The target is a DUF2188 domain-containing protein from Erythrobacteraceae.

Target sequence: MHQYCLVTRDAGGKQVAEIEFECLSIAGALDKAKTRLRGSKAELYEDGRPVCSMELVAHTGAWLIGSP

Starting nanobody, numbered sequentially along the chain: QVQLVESGGGLVQAGGSLRLACIASGRTSSIDAMAWFRQAPGKEREFVAAIVFSDGFLYYGESVKGRFTISRDNAKNTVYLQMNRLKPEDTAVYFCAALLDVDGMPTEESDYDFWGQGTQVTVSS

Predicted structure:
């Protein structure tokens, strides 16, 4: 079980909110994030360490997973 | 039919701590999230923190992250806001809110179905 944090940002890069939750794996954490995020950008941390960025590709429902 | 009552507000020196409580009563079994918002004089209501009961997710506004902690006592239908390292900028009326059906991020005032009357927090320098 790991502690995850999502840092969500608006289009201008300003931080909007942070989401904290627990999950067994990065794959599970990404799945949970997709169900809750309503903005288009977020940064994922695992136990305080940066893991990846997430960006919703407009009109597709697909998420682009990138470097921290 | 949900009633929310806040308590724990007051006057505190900068750097100090306060713990707010929100007790829910009525048809509380249908509540899926509870949250704290605050409103300073002349400003709009600002999201502070939320807890979603069904998945355990905690949400924090940027201005309070690392200083404030939201928690729940399941046995008493009570949600707490622990406020540490308080600043004069935290001075506001703090409102408890409840949401029956969480869809997405429950961080907007318009998401919430029920509201308390608020409790004043004043942080002096």
């Amino acid at each position: 079980m790991h502690q995850y944090c999502l840092v969500t940002r608006d289009a201008g890069g300003k931080q909007v909110a942070e989401i904290e939750f627990e999950c067994l794996s990065i794959a599970g954490a990404l799945d949970k994030a997709k169900t809750r995020l309503r903005g288009s950008k977020a940064e994922l941390y695992e136990d305080g360490r940066p893991v990846c960025s997430m960006e919703l590709v407009a009109h597709t429902g697909a998420w682009l997973i990138g470097s921290p | 039919q949900v009633q929310l009552v806040e308590s724990g507000g007051g006057l505190v020196q900068a750097g100090g701590s306060l713990r707010l409580a929100c007790i829910a009563s009525g048809r509380t079994s249908s509540i899926d999230a509870m949250a704290w918002f605050r409103q300073a004089p002349g400003k709009e209501r600002e999201f502070v923190a939320a807890i979603v009961f069904s998945d355990g997710f905690l949400y924090y506004g940027e201005s309070v992250k690392g200083r404030f902690t939201i928690s729940r006592d399941n046995a008493k239908n009570t949600v707490y806001l622990q406020m540490n390292r308080l600043k004069p900028e935290d001075t506001a009326v703090y409102f408890c809110a409840a949401l029956l059906d969480v869809d997405g991020m429950p961080t907007e005032e318009s998401d919430y179905d029920f509201w308390g009357q608020g409790t004043q927090v004043t942080v002096s320098s």

All structures and binding outcomes here are computer predictions, not measurements.

Problem: What does D55→E do in the nanobody's CDR2?

Solution: The variant ranks level with the parent, the best design so far, which stays in place. D55 forms a salt bridge with R36 in a target helix, whereas the longer glutamate only rests against it. The binder's M105 also loses contact with target I19 and a backbone hydrogen bond to R36, at no evident cost.

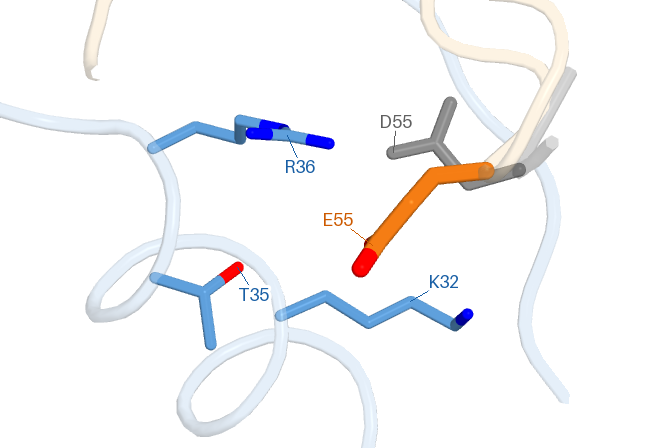
D55→E beside target K32, T35 and R36, with the old side chain gray, the new one orange and target residues blue. Each close-up shows one of several predicted models, with close polar atoms joined by dashes; the description keeps to bonds found in a majority of the models.

Problem: How does D103→Y fare in CDR3?

Solution: Predicted binding is essentially unchanged, so the parent stays. Aspartate pairs with the charge of R38 in a target loop, while tyrosine only grazes it. That salt bridge seems dispensable.

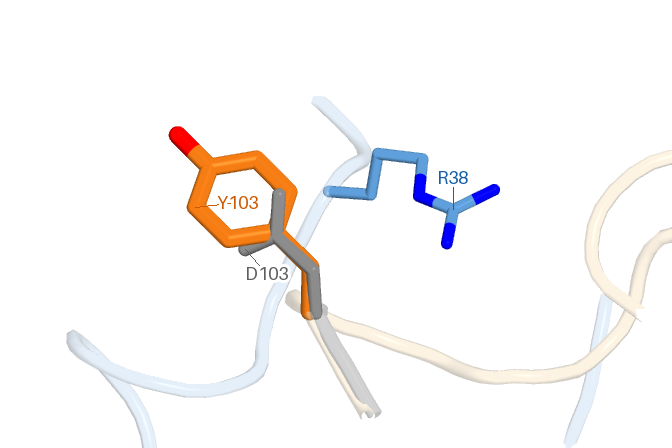
D103→Y near target R38.

Problem: What about D103→P?

Solution: This also ties with the parent and is set aside. Proline gives up the salt bridge and hardly reaches target R38, and the binder's M105 loses its backbone bond to target R36. Even a rigid residue appears tolerated here.

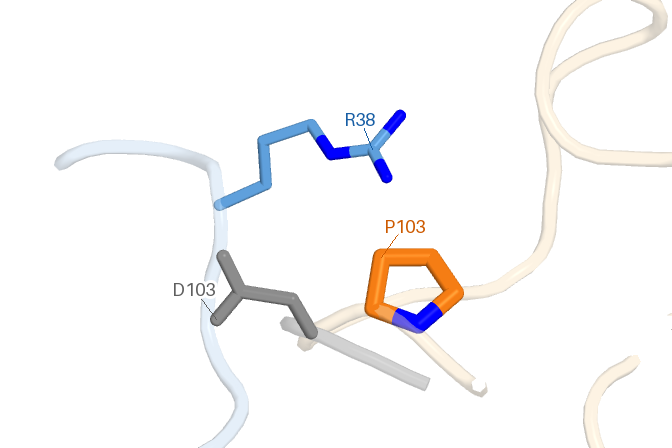
D103→P near target R38.

Problem: Back in CDR2, what follows from D55→L?

Solution: The mutation is predicted to weaken binding sharply and is dropped. The salt bridge to target R36 is gone, and the model cannot place the nanobody reliably. Leucine is close to aspartate in size, but its greasy branch may suit this charged spot poorly.

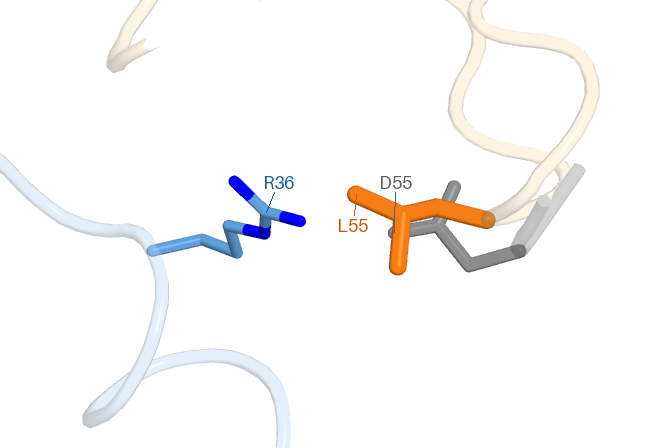
D55→L beside target R36.

Problem: Does L58→I make a difference in CDR2?

Solution: It ranks worse and is not kept. Both residues make a backbone-to-backbone hydrogen bond with E20 on a target strand, so the contacts don't explain the decline.

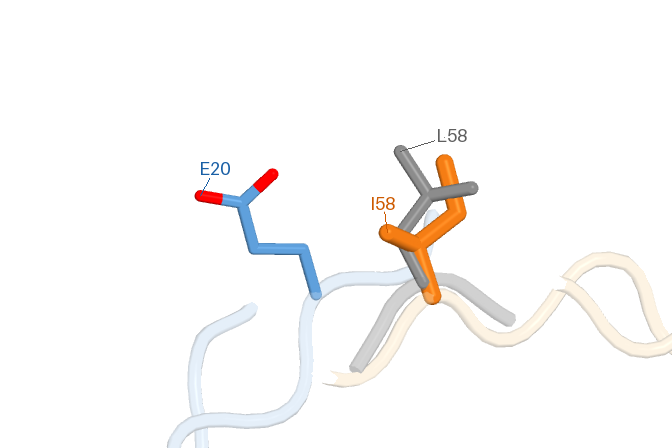
L58→I beside target E20.

Problem: What happens when D103→K reverses a charge in CDR3?

Solution: The ranking hardly moves, and the parent remains. The salt bridge to target R38 gives way to a hydrogen bond involving the backbone. With tyrosine, proline and lysine all accepted, this side chain probably contributes little.

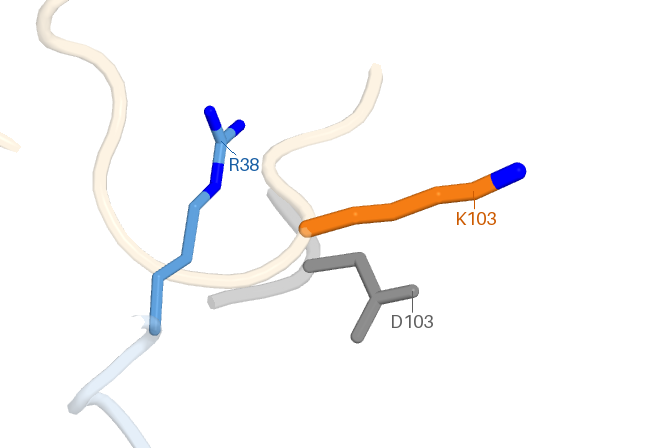
D103→K near target R38.

Problem: How do F57→I, L58→I and D103→G perform together?

Solution: Predicted binding is weaker, and the variant is discarded. In the parent, F57 lies against target I19, F21, K32 and R36, spanning strand and helix. Isoleucine lacks its broad ring, and no dependable pose emerges. Yet L58→I is unfavorable alone, so the blame cannot be pinned on position 57 or on the lost D103 salt bridge.

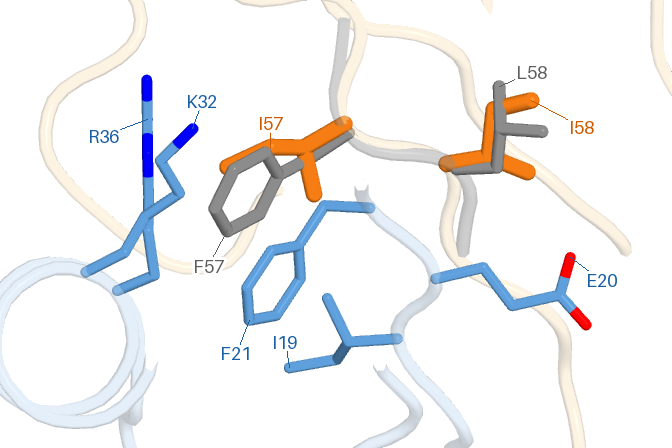
F57→I and L58→I with target I19, E20, F21, K32 and R36.

Problem: What comes of shortening a CDR3 side chain with E108→D?

Solution: The variant ranks better and becomes the parent. Neither residue touches the target consistently, and the only contact change is that the binder's M105 leaves target I19. An effect on loop shape is possible, but the contacts offer no explanation.

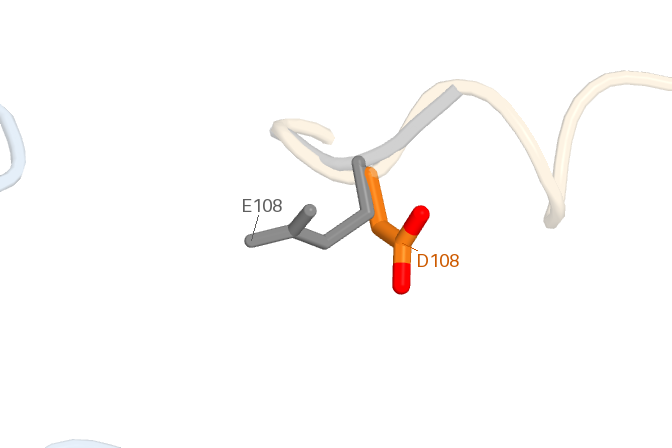
E108→D, with no target residue close enough to draw.

Problem: With D108 in place, what does M105→D do in CDR3?

Solution: Predicted binding is much weaker, so the parent keeps methionine. M105 nestles against target L37, a hydrophobic contact that aspartate is poorly equipped to make. No reliable pose remains, suggesting that these surroundings do not accommodate the swap.

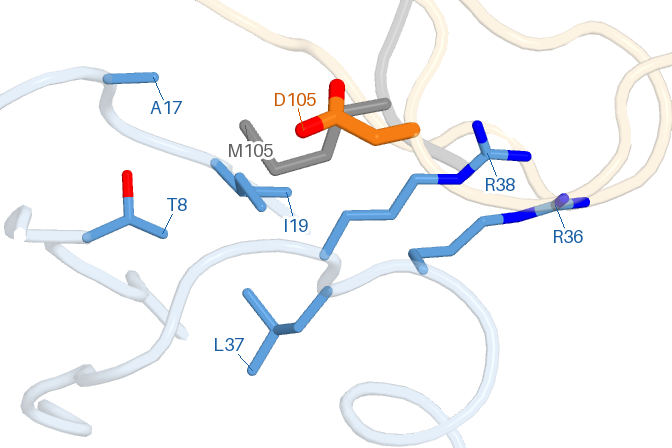
M105→D with target T8, A17, I19, R36, L37 and R38.

Problem: What if M105→D comes with F53→I and D55→G in CDR2?

Solution: The trio is predicted to strengthen binding, and all three mutations carry forward. D105 now lies against target R38 and forms a salt bridge with it, while the binder's D103 loses its own. G55 trades the bridge to target R36 for a backbone hydrogen bond to target K32, and the binder's Y59 gains a hydrogen bond to R36. Position 53 has no lasting target contact before or after.

Since M105→D alone does so badly, its effect evidently depends on one or both CDR2 mutations. Perhaps they let the loops settle differently, but no single mutation can take the credit.

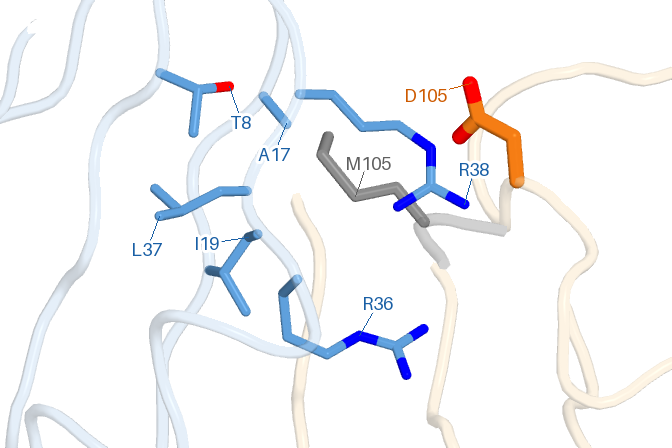
M105→D in the triple variant, with target T8, A17, I19, R36, L37 and R38.

Problem: How does this parent respond to G56→K, L58→A and Y59→F in CDR2?

Solution: The variant ranks far worse and is dropped. In the parent, G56 brushes target E20 and F21, L58 bonds to the E20 backbone, and Y59 covers target A17 and I19 while hydrogen bonding to R36. The mutations add bulk at 56, trim 58 and remove the hydroxyl at 59. Any of these could account for the lack of a convincing pose.

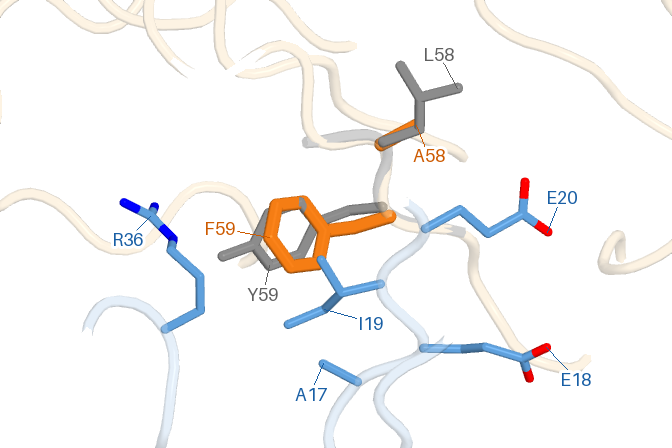
Y59→F and L58→A laid onto the earlier design's pose, with target A17, E18, I19, E20 and R36.

Problem: What is the effect of F57→R?

Solution: It is predicted to weaken binding greatly, and the parent stands. The phenyl ring fits against hydrophobic I19 and F21 and alongside the long K32 and R36 side chains of the target. Arginine brings positive charge to that already positive patch, a plausible reason why the model finds no settled pose.

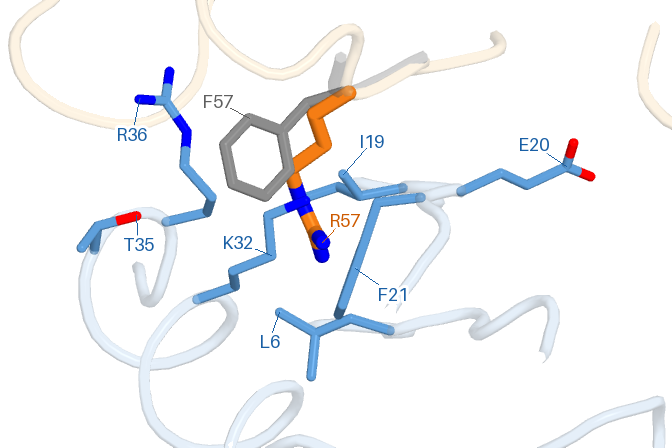
F57→R laid onto the earlier design's pose, with target L6, I19, E20, F21, K32, T35 and R36.

Problem: How about F57→Y and Y59→W, plus T107→V in CDR3?

Solution: Predicted binding falls steeply, and none is kept. Tyrosine adds a hydroxyl where F57 meets target I19 and F21, and tryptophan replaces the ring that hydrogen bonds to target R36 with a larger one. T107 only skims target A17. The pose becomes uncertain, so aromatic character alone may not suffice, though the three effects cannot be separated.

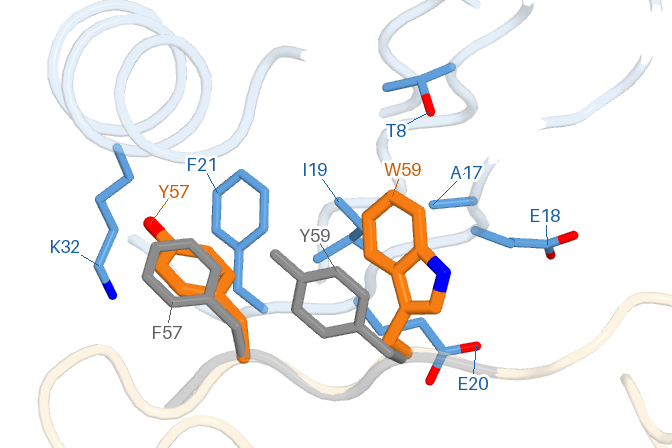
F57→Y and Y59→W laid onto the earlier design's pose, with target T8, A17, E18, I19, E20, F21 and K32.

Problem: Where does L58→D land?

Solution: It ranks far below the parent and is rejected, although the backbone bond to target E20 survives. Aspartate may be repelled by that glutamate, and it tends to favor strand geometry less than leucine does. Charge cannot explain the isoleucine result, so side-chain shape probably matters too.

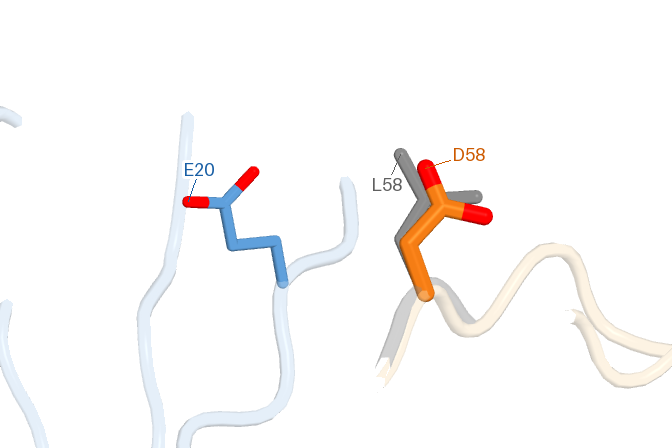
L58→D beside target E20.

Problem: What do V52→K, G56→D and L58→P do to CDR2?

Solution: Predicted binding is far weaker, leaving the parent unchanged. Lysine replaces a valine that leans on positive target R36, aspartate arrives near negative target E20, and proline removes the backbone NH from the residue that bonds with E20. Each is a plausible liability, but with no trustworthy pose the cause stays open.

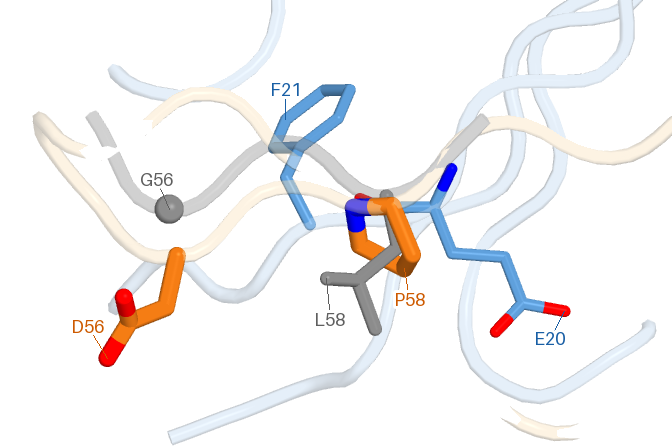
L58→P and G56→D laid onto the earlier design's pose, with target E20 and F21.

Problem: Does removing a hydroxyl with Y112→F matter in CDR3?

Solution: Predicted binding is stronger, and this variant takes over as parent. Neither ring makes steady contact with the target, so the interface does not reveal why.

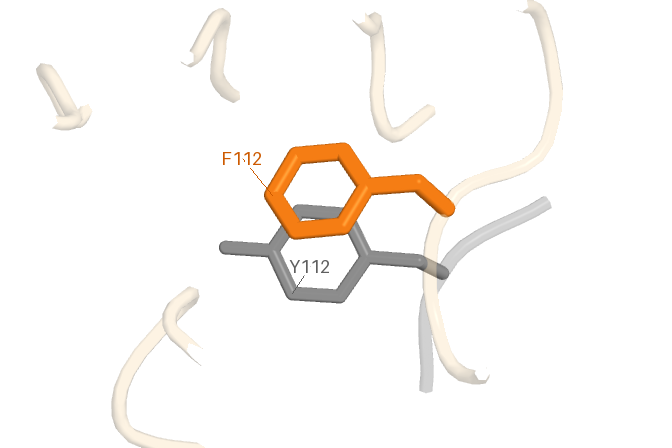
Y112→F, with no target residue close enough to draw.

Problem: What results from G55→Q and L58→N in CDR2, with G104→D in CDR3?

Solution: The combination ranks much worse and is dropped. Q55 keeps the backbone bond to target K32. N58 keeps the one to target E20 but loses leucine's packing against it. D104 exchanges glycine's backbone bond to target R36 for a salt bridge with R38, while the binder's D105 gains a bridge to R36 and Y59 gains contact with target A17. The new charge pairs may fail to offset the lost packing or glycine flexibility.

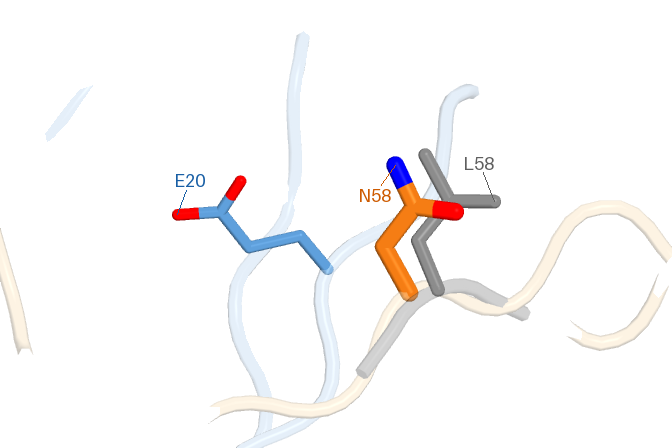
L58→N beside target E20.

Problem: What does F57→D do?

Solution: It is predicted to weaken binding drastically and is not adopted. Aspartate might seem a match for target K32 and R36, but it cannot cover I19 and F21 as the ring does, and no credible pose appears. With both charges faring badly, hydrophobic fit is the likelier requirement.

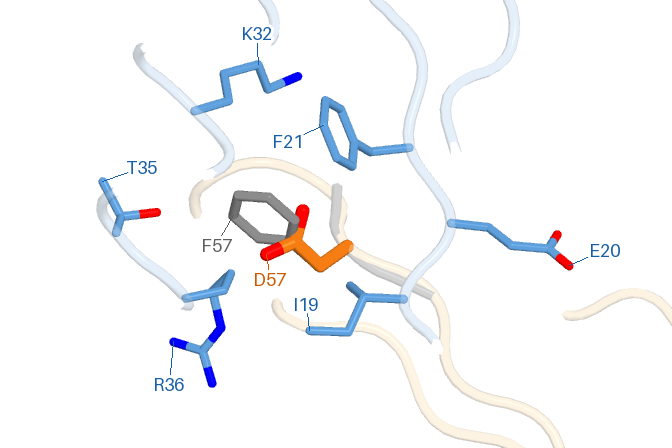
F57→D laid onto the earlier design's pose, with target I19, E20, F21, K32, T35 and R36.

The best design carries F53→I, D55→G, M105→D, E108→D and Y112→F. It ranks far better than the start, with a confidently predicted interface.

Final sequence: QVQLVESGGGLVQAGGSLRLACIASGRTSSIDAMAWFRQAPGKEREFVAAIVISGGFLYYGESVKGRFTISRDNAKNTVYLQMNRLKPEDTAVYFCAALLDVDGDPTDESDFDFWGQGTQVTVSS

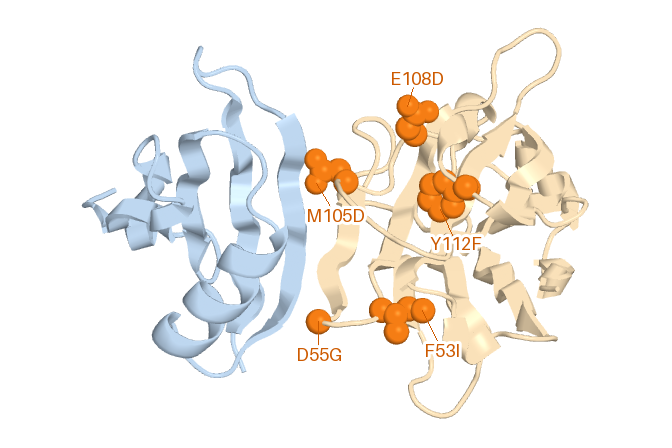
The final complex, with the target pale blue, the binder pale orange and side chains that differ from the start as orange spheres.

The predictions favor a binder that follows the target's strand around E18 to F21 and reaches the helix at K32 and R36. On the nanobody, they favor phenylalanine at 57 across both elements, leucine at 58 for backbone bonding and packing with target E20, and tyrosine at 59 against target I19 and R36. Framework Y60 rests on target E20 and K65 pairs with target E18, though neither is varied here. Glycines at 55 and 104 supply backbone bonds to target K32 and R36, respectively.

The predictions disfavor charge at binder position 57, isoleucine or aspartate at 58, and leucine at 55. Position 103 is permissive, and extra salt bridges are no guarantee of a better rank. D105 is favored only in company with the changes at 53 and 55, and its bridge to target R38 is not a steady feature of the final model. D108 and F112 are favored too, without any consistent contact with the target.